# A minibinder against AMP nucleosidase, swap by swap

The target was AMP nucleosidase from Pelagibacterium, or possibly one domain of it: MAKLSAVAVFADTGVTAHQALYRQAGATIARNNAHLHCIARNGQWPRTLVESALASGGRVTVATGPVARRLDVPQGVEIIAEDTEAAAAARIVEAGQVVIGLPGGIDTVAALYSAWVAAGGAQSARPVGLLNQGRAYEVVKGFAGDVAAVGRGNIDGFIQISETFDDLWNRLMRLV

The starting design was a 64-residue minibinder: MSRKSREEREREFRALYRRVRRDFKARVEELYAENPGKVSRRELFREFPRALRRIVEGLREINR

Computed backbone of the complex, before any changes:
Amino acid sequence: MAKLSAVAVFADTGVTAHQALYRQAGATIARNNAHLHCIARNGQWPRTLVESALASGGRVTVATGPVARRLDVPQGVEIIAEDTEAAAAARIVEAGQVVIGLPGGIDTVAALYSAWVAAGGAQSARPVGLLNQGRAYEVVKGFAGDVAAVGRGNIDGFIQISETFDDLWNRLMRLV
Amino acid sequence: MSRKSREEREREFRALYRRVRRDFKARVEELYAENPGKVSRRELFREFPRALRRIVEGLREINR
């Protein structure tokens, strides 16, 4: 059976407005024994996601760019420092078998898209899964539909869009 | 200058989205014409995130 053992997740830093969804995501990743990789931005780390994964016994790494103060992550969280936030994002994309975008603010979405653009030039094609609860990624769904209409479904293996995290996880598992 | 109303920001976003989507669809059609039957993974990895970046950048401008 295919297994996801490491995932790169783009998520709101601090405490998100999407508490229940983030808790579910962190718990699911941890219960599937997958190593969670995420990034800190502006000295803040994804608290809701990270704390949820840890509460379910998960392994967590936070990659970061330069910070004025040490990140105050919970005990057991690995921190990896890179020269820039872009390098931190690239680090987690390389560490994960897939890239997951959670609903979030514009900075979360921008970080995901920037990392995706950077990865496109490297020929490393990680599947990208987007959790579209609350229509958070409706723009991407529109673009994906346009490609499907013209490309006759040619990108189905690279982009997965789901309304629930469990469905998204199952779809991504089938691709690795 | 005074801040834009919610109605103005939504109208501007819809215009931005239509413009970016139109250009993206045209680009995908070009790629398929160049490579009949399939669009390569590398080309999609370049074009798809570029369209998304245009959306993010436009949203930041609309909300300033």

Let's begin with the site. It was built mainly from two helical stretches of the target, one carrying Tyr113, Trp116 and Val117, the other Val140, Phe143 and Val147. The acidic Asp107 and Asp146 bordered this hydrophobic surface, and loops supplied residues such as Arg152 and Phe158. The binder laid two helices against it, joined by a loop. Throughout, any residue numbered above 100 is the target's.

Everything said here about structure and binding came from a prediction model, and none of it from a laboratory experiment. Each variant was made from, and compared with, the best design so far, which we'll call the parent.

## The hydrophobic faces of the target helices

The first swap was Phe24 to Met, in the binder's first helix, and by the model it made binding less likely. The ring had rested against the target's Phe143, Asp146 and Val147. With methionine, the binder could not be placed reliably, so we can only infer that a flexible chain was a poor substitute for a broad, rigid ring. Phe24 stayed.

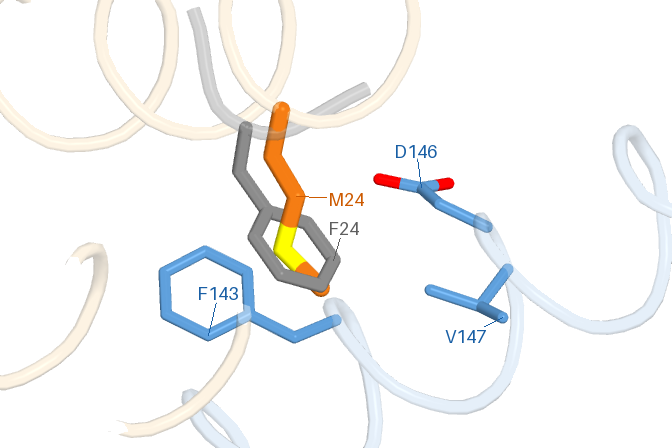
Phe24 to Met, with the old side chain in gray, the new one in orange, and the target's Phe143, Asp146 and Val147 in blue. Here and below, any dashes link polar atoms that lie close in one sampled model; only those that persist from model to model count as bonds in the text.

Arg53 to Leu, in the second helix, gave a variant that the model found far more likely to bind. Arginine had only grazed the target's Tyr113, Ser114 and Val117, whereas leucine settled against Tyr113 and Ser114. A compact nonpolar side chain probably suited this uncharged patch better than a long one with an unpaired charge. This variant became the parent.

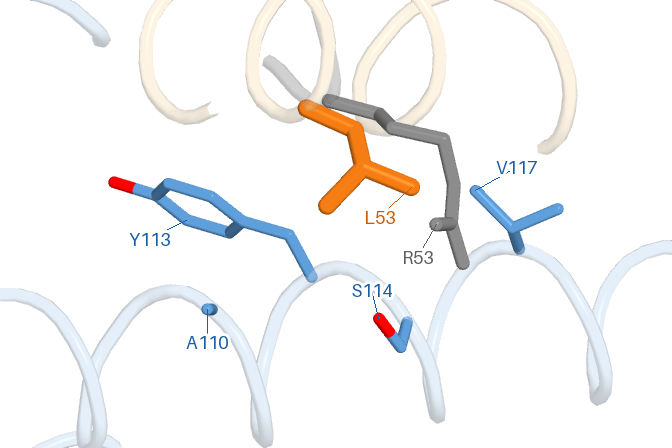
Arg53 to Leu, beside the target's Ala110, Tyr113, Ser114 and Val117.

## Around the target's Phe143 and Asp146

Back in the first helix, Arg21 to Met lowered the modelled likelihood of binding. Arginine had done several jobs: it formed a salt bridge with Asp146, hydrogen-bonded to the backbone of Gly142, and lay against both residues and Phe143. Methionine still touched Phe143 and Asp146 but made neither polar link. New hydrogen bonds from the binder's Tyr17 apparently did not make up the difference.

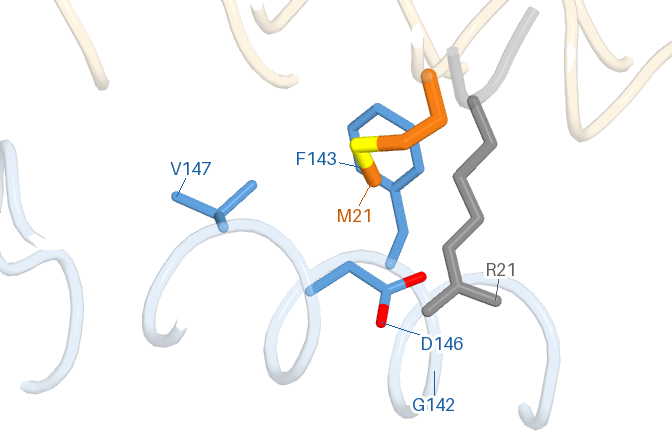
Arg21 to Met, with the target's Gly142, Phe143, Asp146 and Val147.

With Arg21 to Phe, predicted binding was about as likely as for the parent. The same polar links disappeared, and Tyr17 again gained hydrogen bonds, but the ring reached beyond Phe143 and Asp146 to Val147 and Val150. That wider nonpolar contact may have paid for the lost salt bridge. The parent kept its arginine.

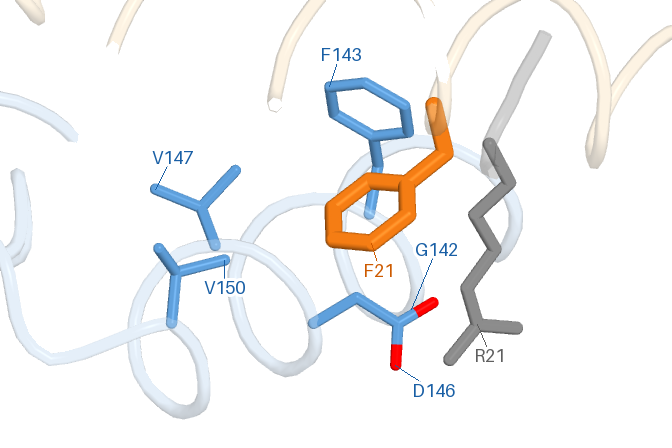
Arg21 to Phe, alongside the target's Phe143, Asp146, Val147 and Val150.

The next variant combined Phe24 to Ala with Pro49 to Ala, and it was far less likely to bind, by the model. Ala24 made no lasting contact with the target, while Ala49, in the second helix, still met Trp116 and Val117 as proline had. The missing ring was the most visible loss, but this variant alone could not divide the cost between the swaps.

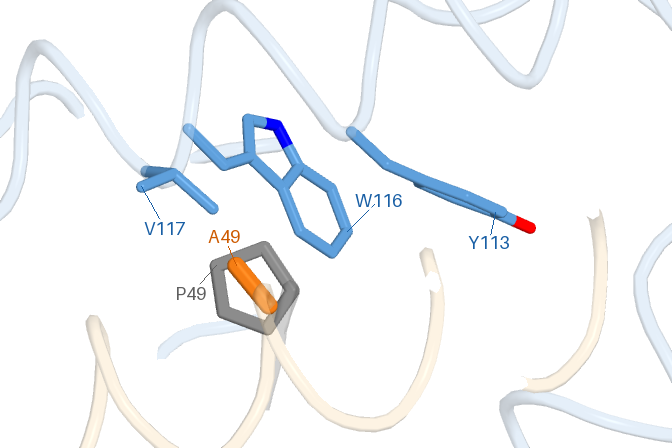
Pro49 to Ala, near the target's Tyr113, Trp116 and Val117.

Glu29 to Thr left the predicted chance of binding essentially unchanged. Glutamate, toward the end of the first helix, had leaned on the target's Val150, which threonine hardly reached. That contact seemed to count for little in this parent, and the swap was not carried forward.

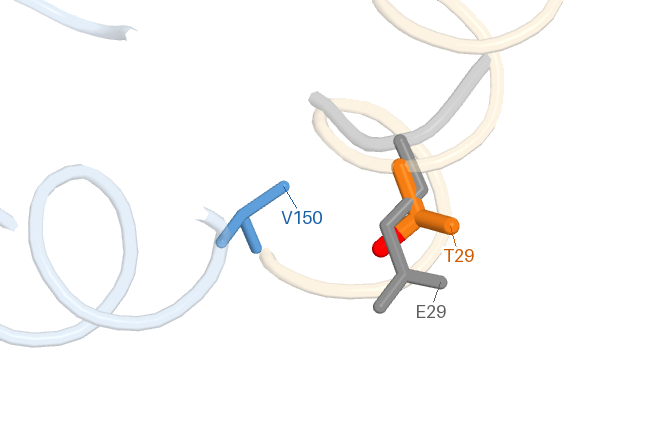
Glu29 to Thr, next to the target's Val150.

When Arg21 to Asn was paired with Phe24 to Arg, the model judged binding far less likely. It offered no dependable arrangement of the complex, so there were no new contacts to read. The pair removed both Asp146's salt-bridge partner and the ring against Phe143 and Val147, and put a charge where that ring had been. Any of these changes could have contributed.

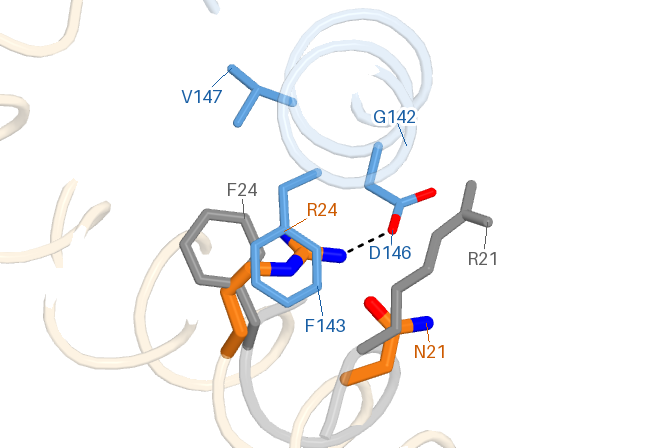
Arg21 to Asn and Phe24 to Arg, with the target's Gly142, Phe143, Asp146 and Val147.

## The binder's loop and first helix

Pro36 to Asp made the design neither more nor less likely to bind, by the model. This position lay in the binder's loop, and neither residue held a contact with the target, which probably explains why so different a side chain was tolerated. The parent retained proline.

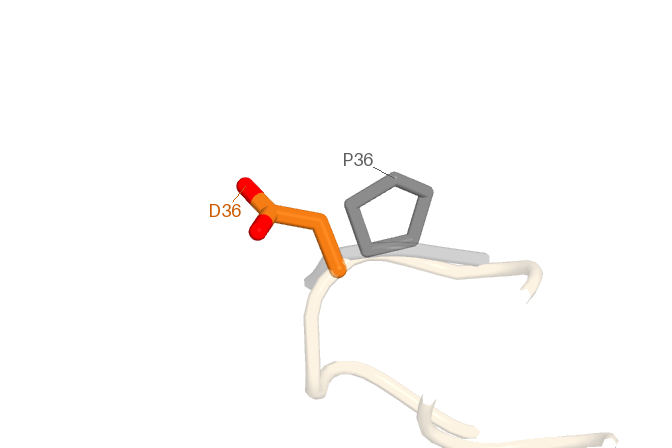
Pro36 to Asp, with no target residue close enough to be drawn.

Then came Phe24 to Ala on its own, and binding was predicted to be less likely. The methyl group kept none of the ring's contacts with Phe143, Asp146 and Val147. Notice that the drop was smaller than when Pro49 to Ala came with it. That suggested the binder's Pro49 contributed something too, perhaps by shaping its helix, although its own contacts did not explain the difference.

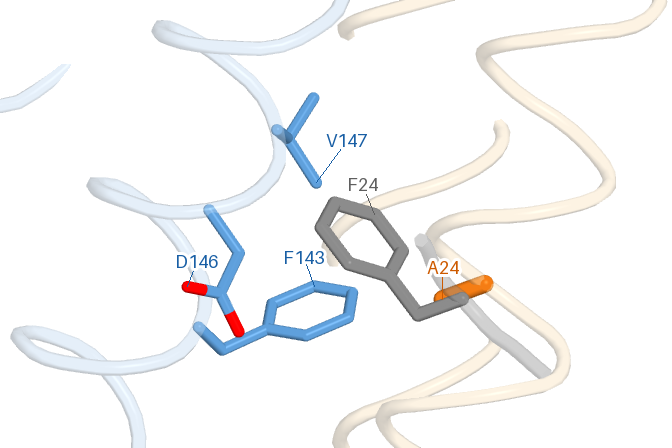
Phe24 to Ala, facing the target's Phe143, Asp146 and Val147.

Arg21 to Pro left the design far less likely to bind in the prediction. Proline touched only Phe143, and the losses spread: the binder's Tyr17 and Ile55 came off Phe143, and its Leu44 came off Val147. Proline lacks the backbone hydrogen that a helix relies on, so it may have distorted the first helix as well as removing the salt bridge.

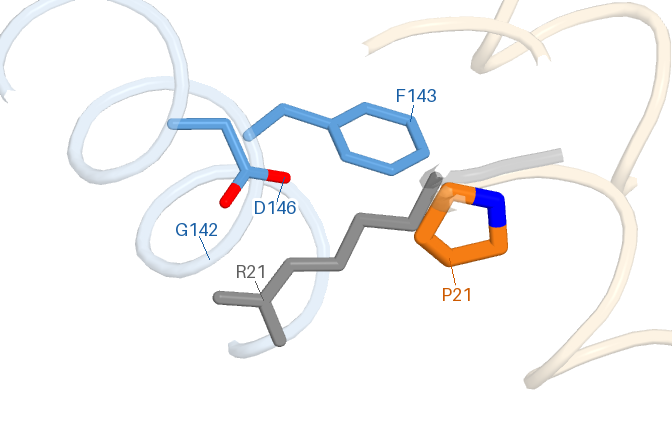
Arg21 to Pro, beside the target's Gly142, Phe143 and Asp146.

## Along the binder's second helix

For Arg42 to Phe, the computed likelihood of binding stayed about level. Arginine, near the start of the second helix, had hydrogen-bonded to the backbone of the target's Gln123. Phenylalanine lay against Ser124 and Ala125 instead, while the binder's Leu59 lost touch with Ile106. It looked like an even trade, and the parent stood.

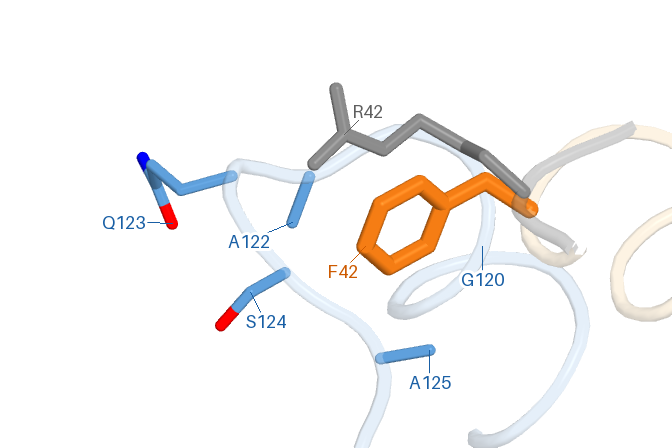
Arg42 to Phe, near the target's Gln123, Ser124 and Ala125.

Glu29 to Gln together with Leu52 to Val made binding far less likely, according to the model, which could not settle on a placement for the binder. Leu52 had sat among the target's Tyr113, Trp116, Val140 and Phe143, bridging both helices of the site. Valine is shorter and less comfortable in a helix. Since position 29 had tolerated threonine, Val52 was the likelier cause, but no variant isolated it.

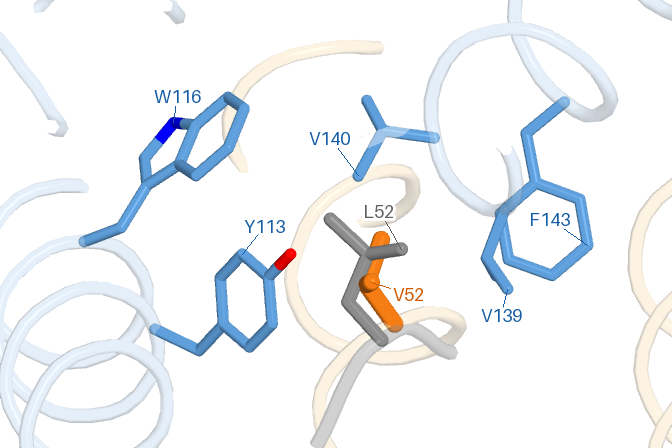
Leu52 to Val, among the target's Tyr113, Trp116, Val140 and Phe143.

A variant carrying Arg46 to Asp and Arg60 to His was modelled as less likely to bind. Arg46 had hydrogen-bonded to the backbone of Gly120, which aspartate merely brushed. His60 stayed against Ile106 but lacked arginine's salt bridge to Asp107. Each swap thus removed a polar link, and either loss might have loosened the helix's hold.

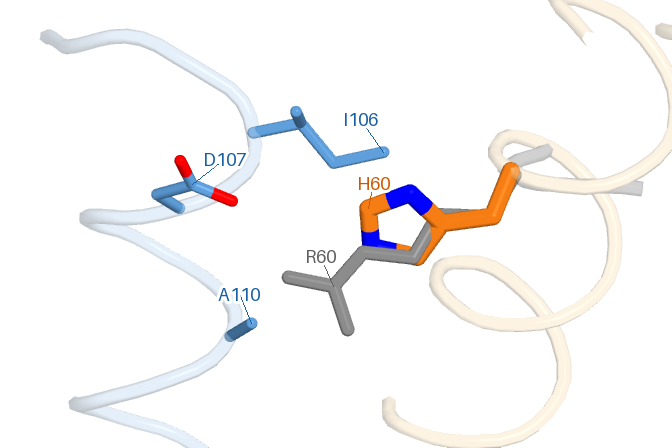
Arg60 to His, with the target's Ile106, Asp107 and Ala110.

## From the target's Val139 to Gly153

Tyr32 to Trp had no clear effect on how likely the model thought binding was. Tyrosine, late in the first helix, had touched Val150 and Arg152 and hydrogen-bonded to the backbone of Arg152 and Gly153. Tryptophan only skimmed Arg152. The contacts did not explain why those losses cost so little, and Tyr32 remained in the parent.

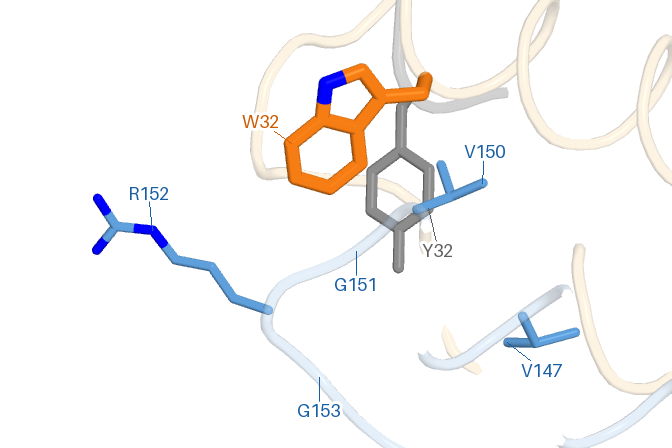
Tyr32 to Trp, beside the target's Val150, Arg152 and Gly153.

After Arg21 to Ser, the design was less likely to bind, by the model. Serine did hydrogen-bond to Asp146, but arginine's packing was gone, and the binder's Val28 and Tyr32 lost contact with Val150. A small neutral donor apparently could not replace a long, charged side chain.

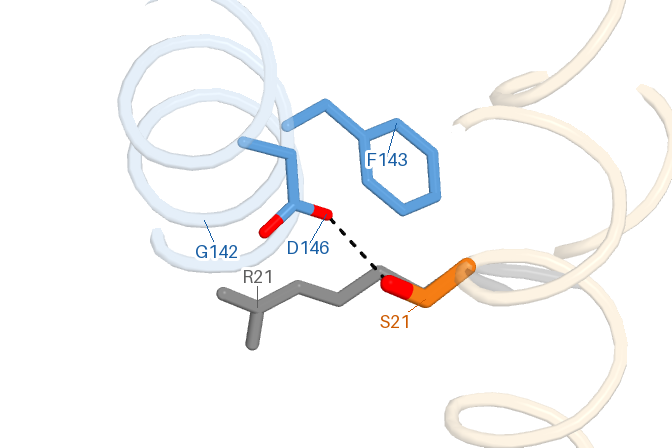
Arg21 to Ser, near the target's Gly142, Phe143 and Asp146.

Arg50 to Asp and Ile55 to Leu, both in the second helix, together reduced the predicted likelihood of binding. Aspartate kept little of arginine's contact with Val117, and leucine met Val139 where isoleucine had met Phe143. Even a swap between isomers could evidently redirect a contact, though we cannot say which change mattered more.

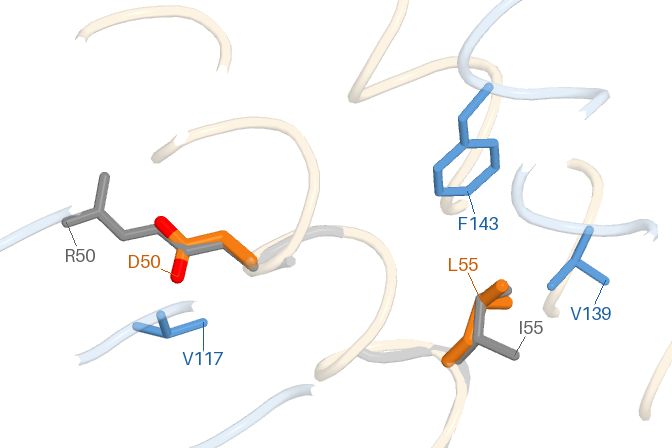
Arg50 to Asp and Ile55 to Leu, with the target's Val117, Val139 and Phe143.

## Across the site, from the target's Trp116 to Arg152

Phe45 to Gln, in the second helix, made binding more likely in the model's estimate. Phenylalanine had touched Trp116, Gly120, Ala125, Val128 and Phe158, with a backbone hydrogen bond to Trp116. Glutamine packed only against Phe158 but hydrogen-bonded to Trp116 through its side chain. Elsewhere, the binder's Phe13 reached Val139, and its Tyr17 and Arg42 gained hydrogen bonds to the target's backbone. A slimmer polar residue may have let the whole binder sit better. This variant became the parent.

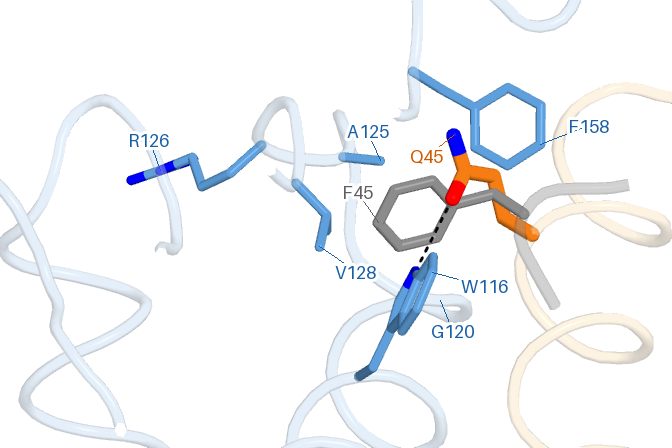
Phe45 to Gln, among the target's Trp116, Gly120, Ala125 and Phe158.

Arg21 to Lys came with Lys25 to Phe, and the model rated the pair more likely to bind. Lys21 preserved the salt bridge to Asp146. One helical turn along, Phe25 kept lysine's contacts with Asp146 and Val150 and added Phe143 and Val147. The target's Arg152 also gained a salt bridge with the binder's Glu29 and a backbone-to-backbone hydrogen bond with its Val39. Covering more hydrophobic surface while keeping the charge pair plausibly helped, though neither swap was tested alone. Both were carried forward.

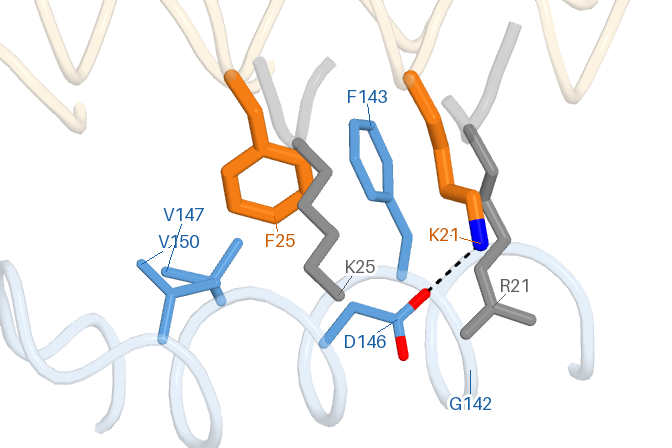
Arg21 to Lys and Lys25 to Phe, against the target's Phe143, Asp146, Val147 and Val150.

With Tyr32 to Asp and Phe48 to Ile, computed binding became less likely. Asp32 formed a salt bridge with Arg152, where tyrosine had simply rested against it. Phe48, however, had touched Trp116, Val140, Phe143, Ala144, Val147, Ile155 and Ile159, and isoleucine reached only Ile155. Underfilling that pocket probably outweighed the new charge pair, although the two effects were not separated.

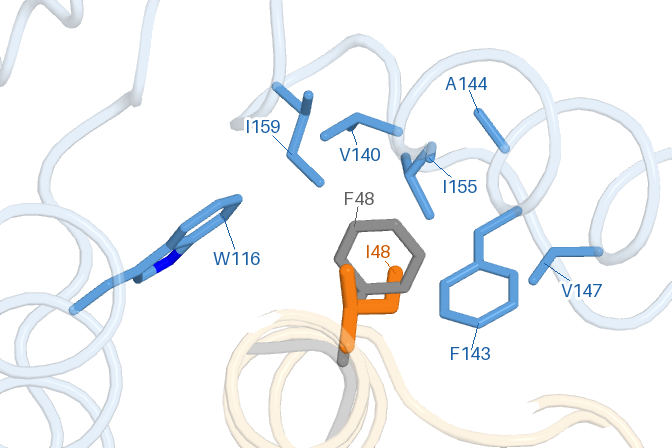
Phe48 to Ile, surrounded by the target's Trp116, Phe143, Val147, Ile155 and Ile159.

## The whole interface

The best design overall carried Arg53 to Leu, Phe45 to Gln, Arg21 to Lys and Lys25 to Phe. By the model, it was far more likely to bind than the start, and its interface was predicted with confidence.

Its sequence was: MSRKSREEREREFRALYRRVKRDFFARVEELYAENPGKVSRRELQREFPRALLRIVEGLREINR

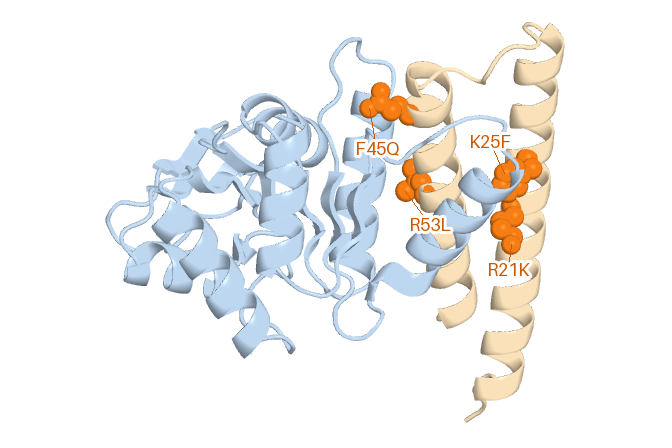
The final complex, with the target in pale blue, the binder in pale orange, and side chains that differ from the start as orange spheres.

So what did this target want from a binder? The predictions favored a well-filled hydrophobic centre, with an aromatic ring at binder position 24 against Phe143 and Val147, and leucine at 53 against Tyr113. They also favored designs with Phe25, Phe48, Pro49 and Leu52, though that evidence came from paired swaps.

Around that centre, they favored a positive side chain at position 21 for Asp146, with phenylalanine the only neutral replacement tried that held level, and glutamine over phenylalanine at 45. Keeping Arg60 opposite Asp107 had more tentative support. Positions 29, 32, 36 and 42 each tolerated the single swap tried there.

The changes to avoid, by the model, were losing the ring at 24, putting proline at 21 within the first helix, giving up the Asp146 salt bridge without broader packing in return, and, probably, shrinking the side chains at 48 and 52.